# Substitutions in a nanobody designed against the toxin RelE

The target is the addiction module toxin RelE from Bacteroidota: MVIITKTTIEKYARRHTVAAEPLNTWYATAKAADWGHFPDVRNTFKSADYVGNNRIVFNIKGNDFRLIALVLFSTRTMFILWFGTHAEYDKINKLVGAKNIEYED

Starting nanobody (VHH), numbered sequentially along the chain: EVQLVESGGGLVQPGGSLRLSCAASGRTSSILFIGWFRQAPGQEREFVALILWRSGRTDYSDSAKGRFTISRDNAKNTVYLQMNSLKPEDTGVYFCAALDRSNLNKLYWGQGTQVTVSS

Predicted starting complex, target first:
């Protein structure tokens, strides 16, 4: 998959140092993957959750962190929208909804 | 809607260089990125390079790293792909594509420009 961008993943790893190795492992696995549809994502990451509007939620470091991505399967492209702790995810999901998260540059 | 027009393709010998252009027009104020993809006959379209519109950050495929450079001219809404050390494997139709904030569910594609690397 094309991942936009690795620099965003590096920023999240610096903000949450305990997630750095799990984030880098997730990135390497996702970059090497060739997902044509959501079941392929579930074959790679069993806990991945499709939340609507092309958004997929990944667990990072077990249940400690969440990553939200926009995935365009037709072009094998994914866009990193949000990363945070499970508690931060529950707050933003309740206030905004994971399917409604927008990219910020 | 965003409209994209590619140019600069052609026939070049192995080891040669080309510069592709992608001119963006229409509603360009909400572009998130512009990227280059390529397609050889009978092959799937593959990623080559992208540039984020606001930050100017770039990313490349493994096959493009060290040989290709993506850049932009903000004044002209134009993105360039400088391709150096071209190989026969680089032959294909090169498309530019845009992701626009108004519709995150699709890419906007140009018509493509042919690149042929052959002796």

Every structure and outcome here is a computed prediction, and nothing was measured.

## 1. L32I/F33R/L50V

Binding-wise, L32I/F33R/L50V is predicted to be impaired relative to the starting design, our initial template. It puts β-branched residues at nanobody positions 32 (CDR1) and 50 (CDR2) and trades a CDR1 aromatic for a positive charge. Neither design docks convincingly, so contacts cannot explain the difference.

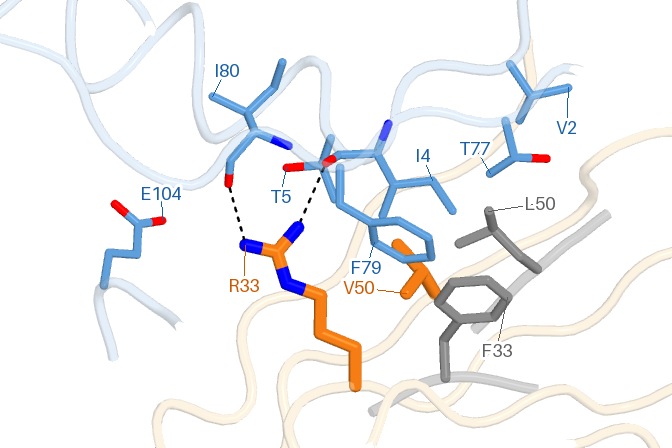
F33R and L50V near target I4, T77 and F79, with old side chains in gray, new ones in orange and target residues in blue. Here and below, any dashes link polar atoms that lie close in one sampled model; only those that persist from model to model count as bonds in the text.

## 2. L32P/F33W/R57H

With L32P/F33W/R57H, predicted affinity worsens. Proline restricts the CDR1 backbone, tryptophan adds bulk beside it, and histidine removes most of a CDR2 charge. Again there is no trustworthy placement to interpret, and the starting design remains the template.

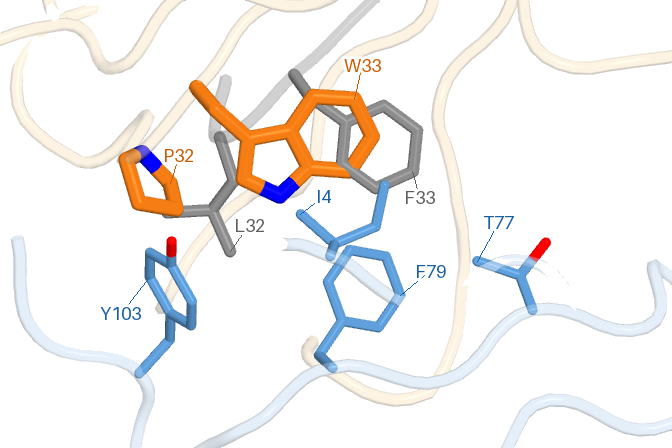
F33W and L32P with target I4, T77, F79 and Y103.

## 3. L104Y/L107A

L104Y/L107A is probably a far better binder, going by the prediction. The nanobody now has a well-defined pose. Its Y104, in CDR3, lies against target N54, L70 and L72 and hydrogen bonds to target E102. Nearby, A107 only grazes target S74 and T75.

Tyrosine plausibly suits this site because its ring covers the strand leucines while its hydroxyl can reach a polar partner. Alanine may also relieve crowding, so the credit cannot be divided. Both substitutions enter the template.

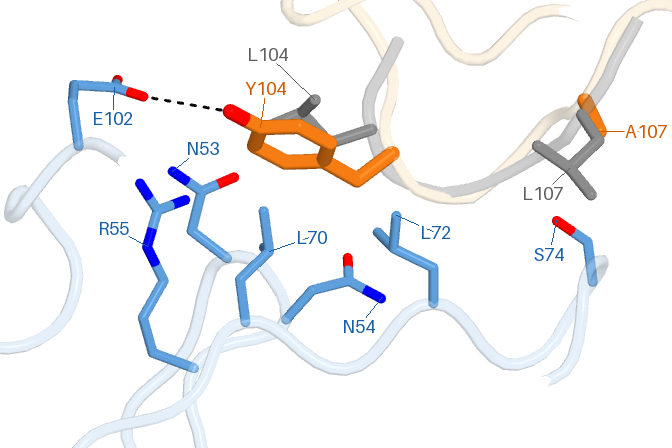
L104Y and L107A with target N54, L70, L72, S74 and E102, the old binder overlaid on the new pose.

## 4. L52R/Y104F

When L52R/Y104F goes into the template, modelled binding declines. In CDR2, L52 had packed against target F79, Y103 and D105, whereas arginine keeps only D105. F104 has no hydroxyl for target E102, and it leaves the leucine patch for target N53.

The nanobody shifts, with its L32 coming off target F79 and its F33 and F37 off target T75. New contacts elsewhere apparently do not make up for this. Either substitution could be responsible, and neither is kept.

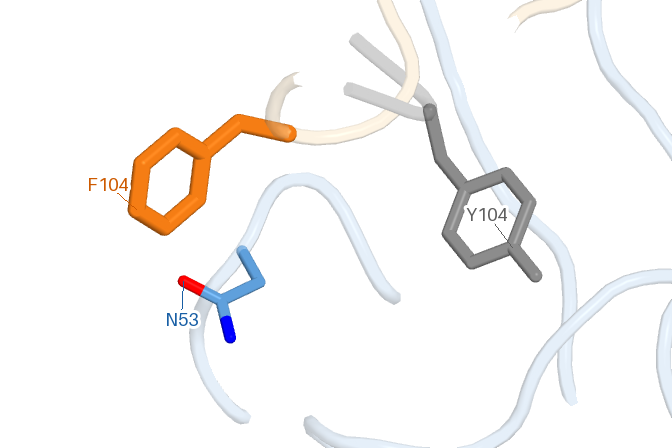
Y104F beside target N53, with the old binder superimposed on the new pose.

## 5. S55Y/R101F

S55Y/R101F is expected to grip the target far less firmly than the template. The nanobody's S55 (CDR2) had hydrogen bonded to target D105 through both backbone and side chain, and its R101 (CDR3) to the backbone of target Y103. With aromatics at both positions, no reliable pose remains. Phenylalanine cannot replace arginine's bond, and tyrosine may be too large for serine's place. The template stands.

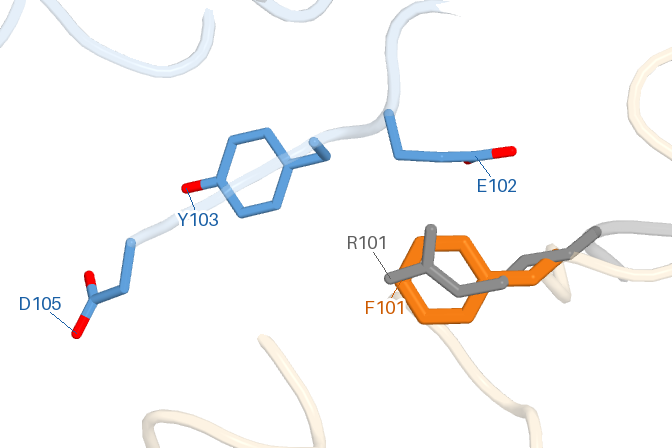
R101F with target E102, Y103 and D105.

## 6. S55E/L99F

For binding, S55E/L99F is computed to be severely impaired, and the model can no longer place it with confidence. Glutamate replaces a hydrogen bond donor with a negative charge that would likely repel target D105. In CDR3, L99 had rested on target L72 and T75, where a rigid ring may not fit. Both explanations are inferences, and the pair is dropped.

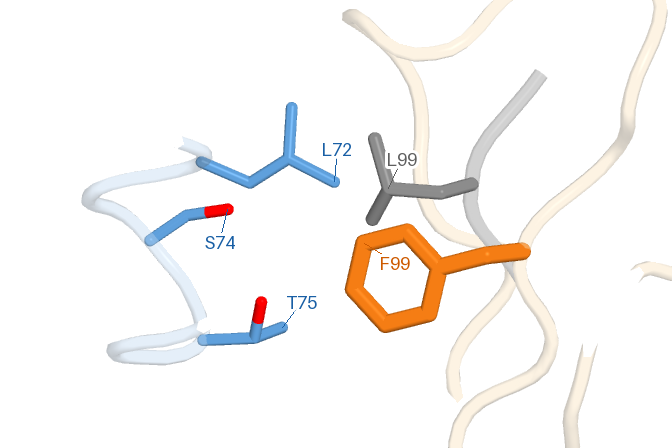
L99F with target L72, S74 and T75.

## 7. L50M/R101K/A107T

Predicted affinity falls sharply with L50M/R101K/A107T. The nanobody's M50 still meets target I4, as leucine did, and T107 makes fuller contact with target T75 than alanine did. K101, however, loses arginine's bond to the target Y103 backbone and finds no lasting partner.

The pose moves, pulling nanobody F33 off target T75 and L52 off target F79. Keeping a charge or adding a local contact evidently need not preserve the wider fit. None of the three is retained.

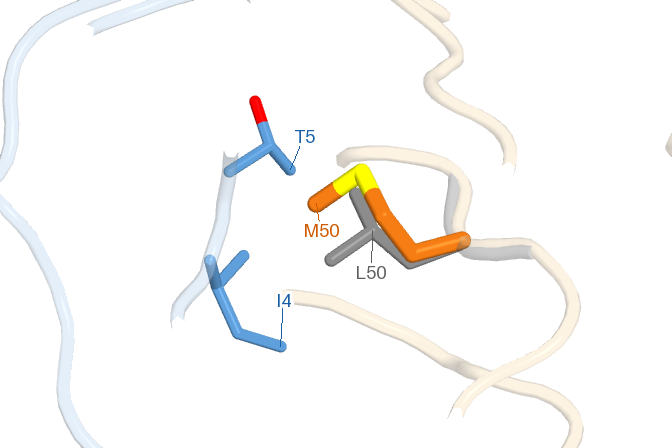
L50M with target I4 and T5, the old binder overlaid on the new pose.

## 8. F33L/R101K/Y104F

The prediction marks F33L/R101K/Y104F as probably a much worse binder, with no dependable pose. Each substitution looks conservative but removes something in use. The nanobody's F33 ring had spanned target T75, T77 and F79, R101's guanidinium had reached the target backbone, and Y104's hydroxyl had served target E102. Their separate costs are unknown, and the template keeps all three residues.

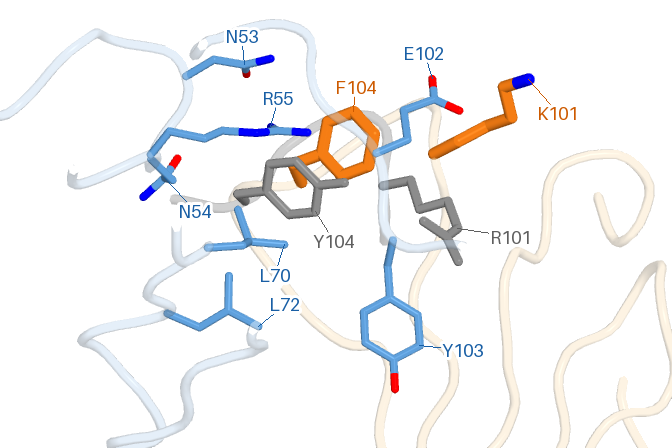
Y104F and R101K with target N54, L70, L72, E102 and Y103.

## 9. L32V/F33V/R54G

Introducing L32V/F33V/R54G makes predicted binding decline steeply. The nanobody's V32 moves from target F79 to Y103, while V33 holds F79 but gives up T75 and T77. In CDR2, G54 keeps a backbone hydrogen bond to target D105 but loses arginine's packing and its bond to that residue's backbone.

The pose shifts, and framework F37 leaves target T75. The smaller side chains probably fill the interface too poorly, so the template is unchanged.

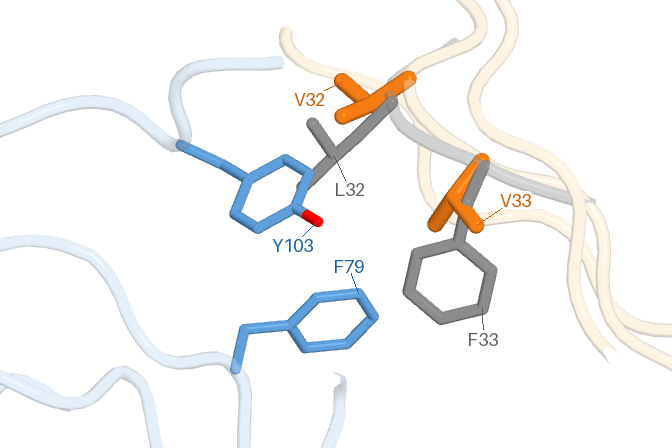
F33V and L32V with target F79 and Y103, the old binder superimposed on the new pose.

## 10. N103D/Y104L

N103D/Y104L yields a nanobody predicted to hold the target less firmly. Its position 103 has no consistent contact as either asparagine or aspartate. L104 still touches target N54 and L72 but loses L70 and the hydrogen bond to E102. Nanobody L32 and R101 gain contacts with target Y103, while L52 loses both Y103 and D105.

This fits a preference for tyrosine's reach and hydroxyl, though the added charge could also contribute. The template keeps N103 and Y104.

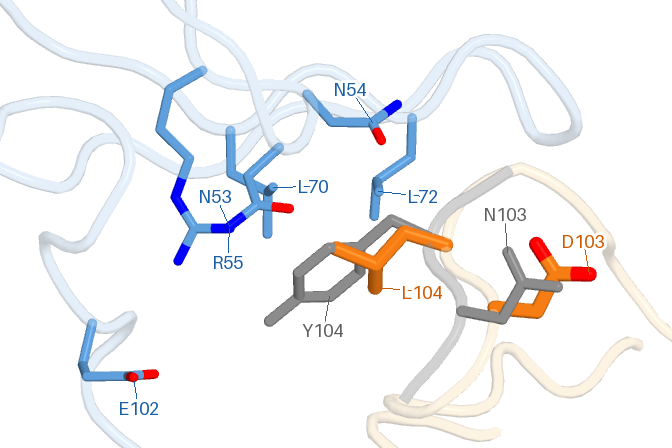
Y104L and N103D with target N54, L70, L72 and E102.

## 11. L32Q

In modelled binding, the L32Q variant is heavily impaired. Glutamine abandons leucine's packing on target F79 and hydrogen bonds to the backbone of target Y103. The nanobody repositions, gaining contacts around target I4 and T5 while F33 and F37 lose target T75 and F47 loses target V2.

Here the cost belongs to a single substitution. Nonpolar cover for F79 seems to be worth more than the new hydrogen bond, and leucine stays.

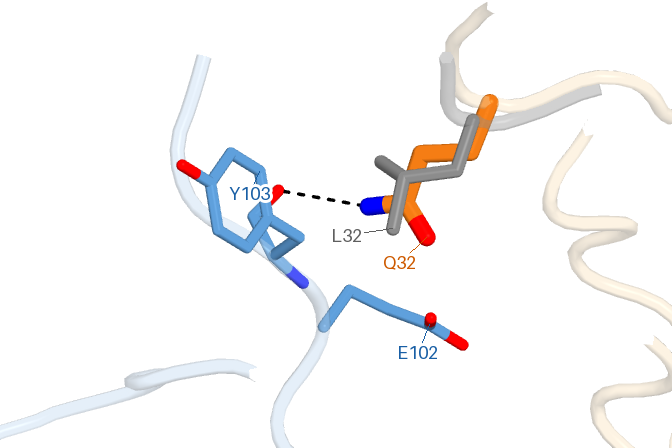
L32Q with target E102 and Y103, the old binder overlaid on the new pose.

## 12. L50Q

With L50Q, computed affinity worsens greatly, and the docking becomes uncertain. The nanobody's L50 had packed on I4, in a target strand. An amide of similar size would probably pay to shed water there without finding a polar partner. That argues for a hydrophobic residue, and L50 is retained.

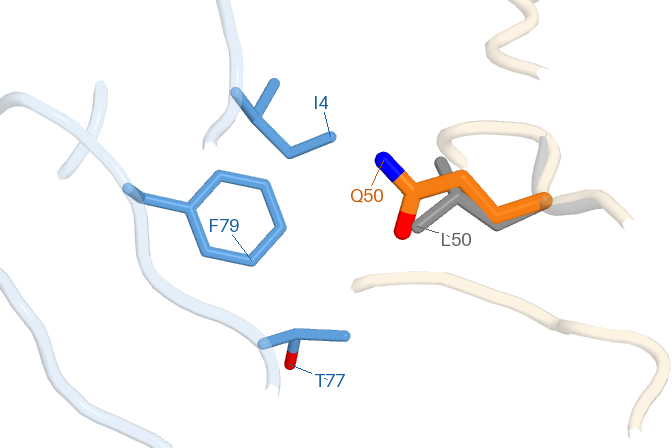
L50Q with target I4, T77 and F79, the variant laid onto the earlier design's pose.

## 13. L50F/S55R/N105L

L50F/S55R/N105L is likely a much poorer binder, according to the model, which finds no convincing pose. Phenylalanine may crowd target I4. Arginine complements target D105 in charge but may be too long to copy serine's close bonds. In CDR3, leucine cannot make the hydrogen bond that N105 formed with target N54. Any of these could matter, and none is carried forward.

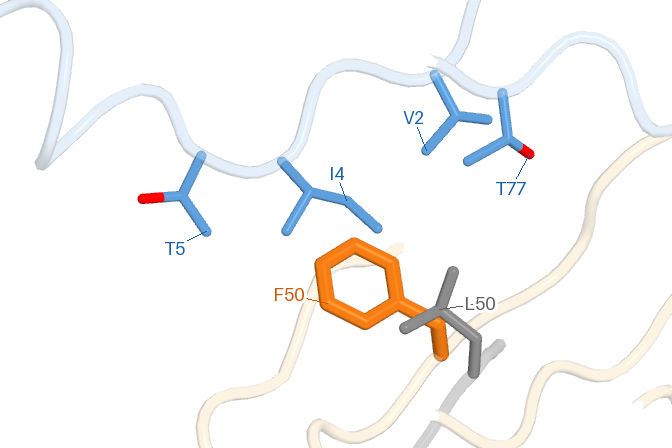
L50F with target V2, I4, T5 and T77.

## 14. S55T

When S55T alone is introduced, predicted binding declines. Threonine still touches target D105, but both of serine's hydrogen bonds disappear. The neighbors suffer too: nanobody L52 and R54 lose their packing on D105, and R54 loses its backbone bond to it.

One extra methyl apparently disturbs the loop's fit around the aspartate. A tight space would also be consistent with the tyrosine, glutamate and arginine variants. Serine stays.

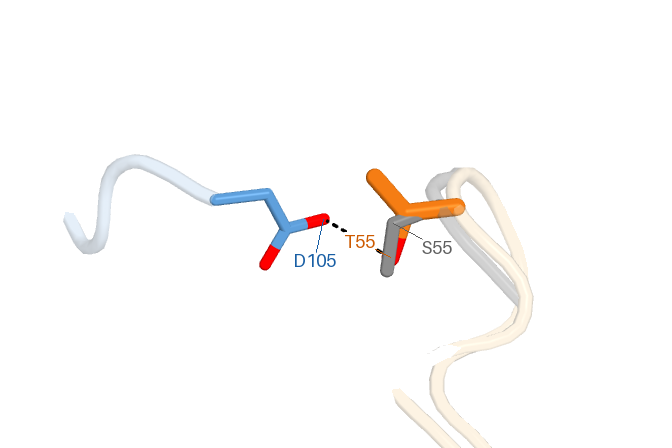
S55T beside target D105.

## 15. L32F/W53K/R57Y

L32F/W53K/R57Y is predicted to grip the target more firmly than the template. The nanobody's F32 keeps the contact with target F79, now ring against ring. In CDR2, K53 just brushes target D105, as tryptophan did, and Y57 packs on target T5, whereas arginine had no stable contact.

Nanobody L52 trades target F79 for I4 and L99 picks up F79, while F33 loses target T75 and D59 loses I4. The new aromatic packing is a plausible source of the gain, but no substitution is isolated. All three join the template.

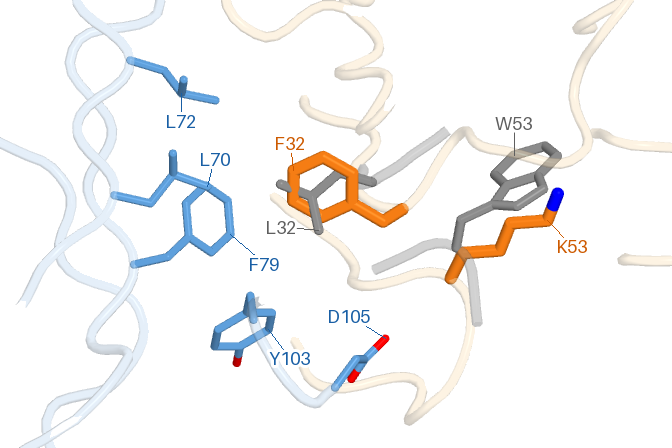
L32F and W53K with target L70, L72, F79, Y103 and D105.

## 16. L99V

Binding-wise, L99V is predicted to be improved over the updated template. The nanobody's L99 had touched target L72 and F79, and valine keeps only L72. Meanwhile, F32 gains target L70, and F33 gains L72 and regains T75. Nanobody L52 loses target I4, and W109 loses T75.

The shorter side chain seems to let the CDR1 rings settle onto the target, which would also fit the poor result for the variant carrying L99F. Valine is kept.

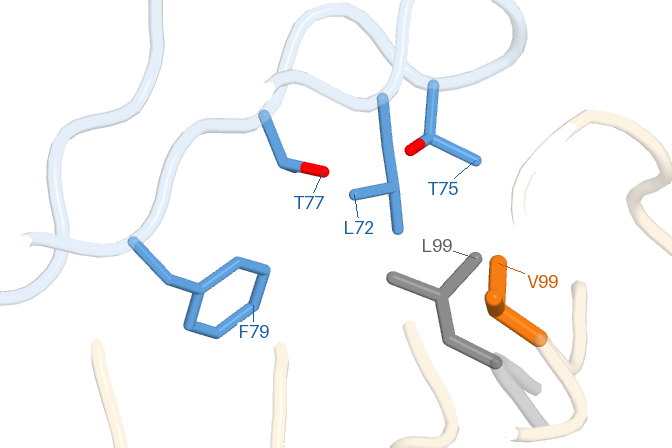
L99V with target L72, T75, T77 and F79.

## What this target wants from a binder

The best design overall carries L32F/W53K/R57Y/L99V/L104Y/L107A: EVQLVESGGGLVQPGGSLRLSCAASGRTSSIFFIGWFRQAPGQEREFVALILKRSGYTDYSDSAKGRFTISRDNAKNTVYLQMNSLKPEDTGVYFCAAVDRSNYNKAYWGQGTQVTVSS

It has a confidently modelled interface and is predicted to bind far better than the starting design.

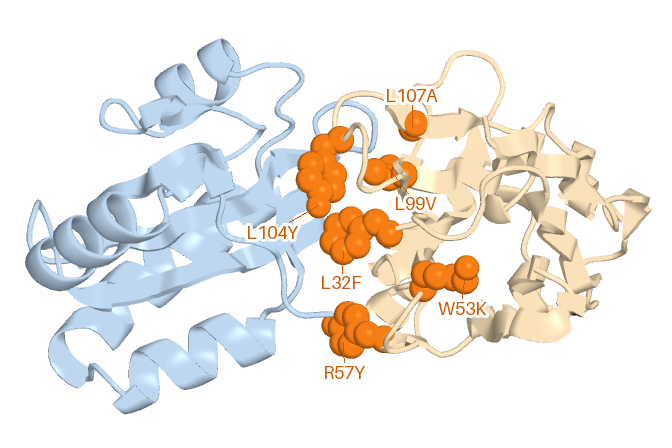
The final complex, with the target in pale blue, the binder in pale orange and side chains that differ from the start as orange spheres.

The predictions favor aromatic cover for the target's strands. Nanobody F32 covers target L70, F79 and Y103, and F33 covers L72, T75, T77 and F79. Y104 lies on target N54, L70 and L72, although its earlier bond to E102 is absent from the final model. Beside these rings, a compact hydrophobe suits position 99. Alanine at 107 goes with the favored designs but was never tested alone.

Around that core, the models favor leucine at nanobody position 50 against target I4, and at 52 against F79, Y103 and D105. Y57 adds packing on target I4 and T5, while framework F37 and F47 touch T75 and V2. The polar anchors are nanobody R54 and an unbranched, small S55 at target D105, plus N105 at target N54. Nanobody E44 sits near the like-charged target D34, a possible liability that remains untested.

The clearest things to avoid, each predicted from a single substitution, are polar glutamine at nanobody position 32 or 50 and even one extra methyl at 55. Combined variants also argue, less directly, against shrinking F33, enlarging position 99, or replacing L52, R101 or Y104.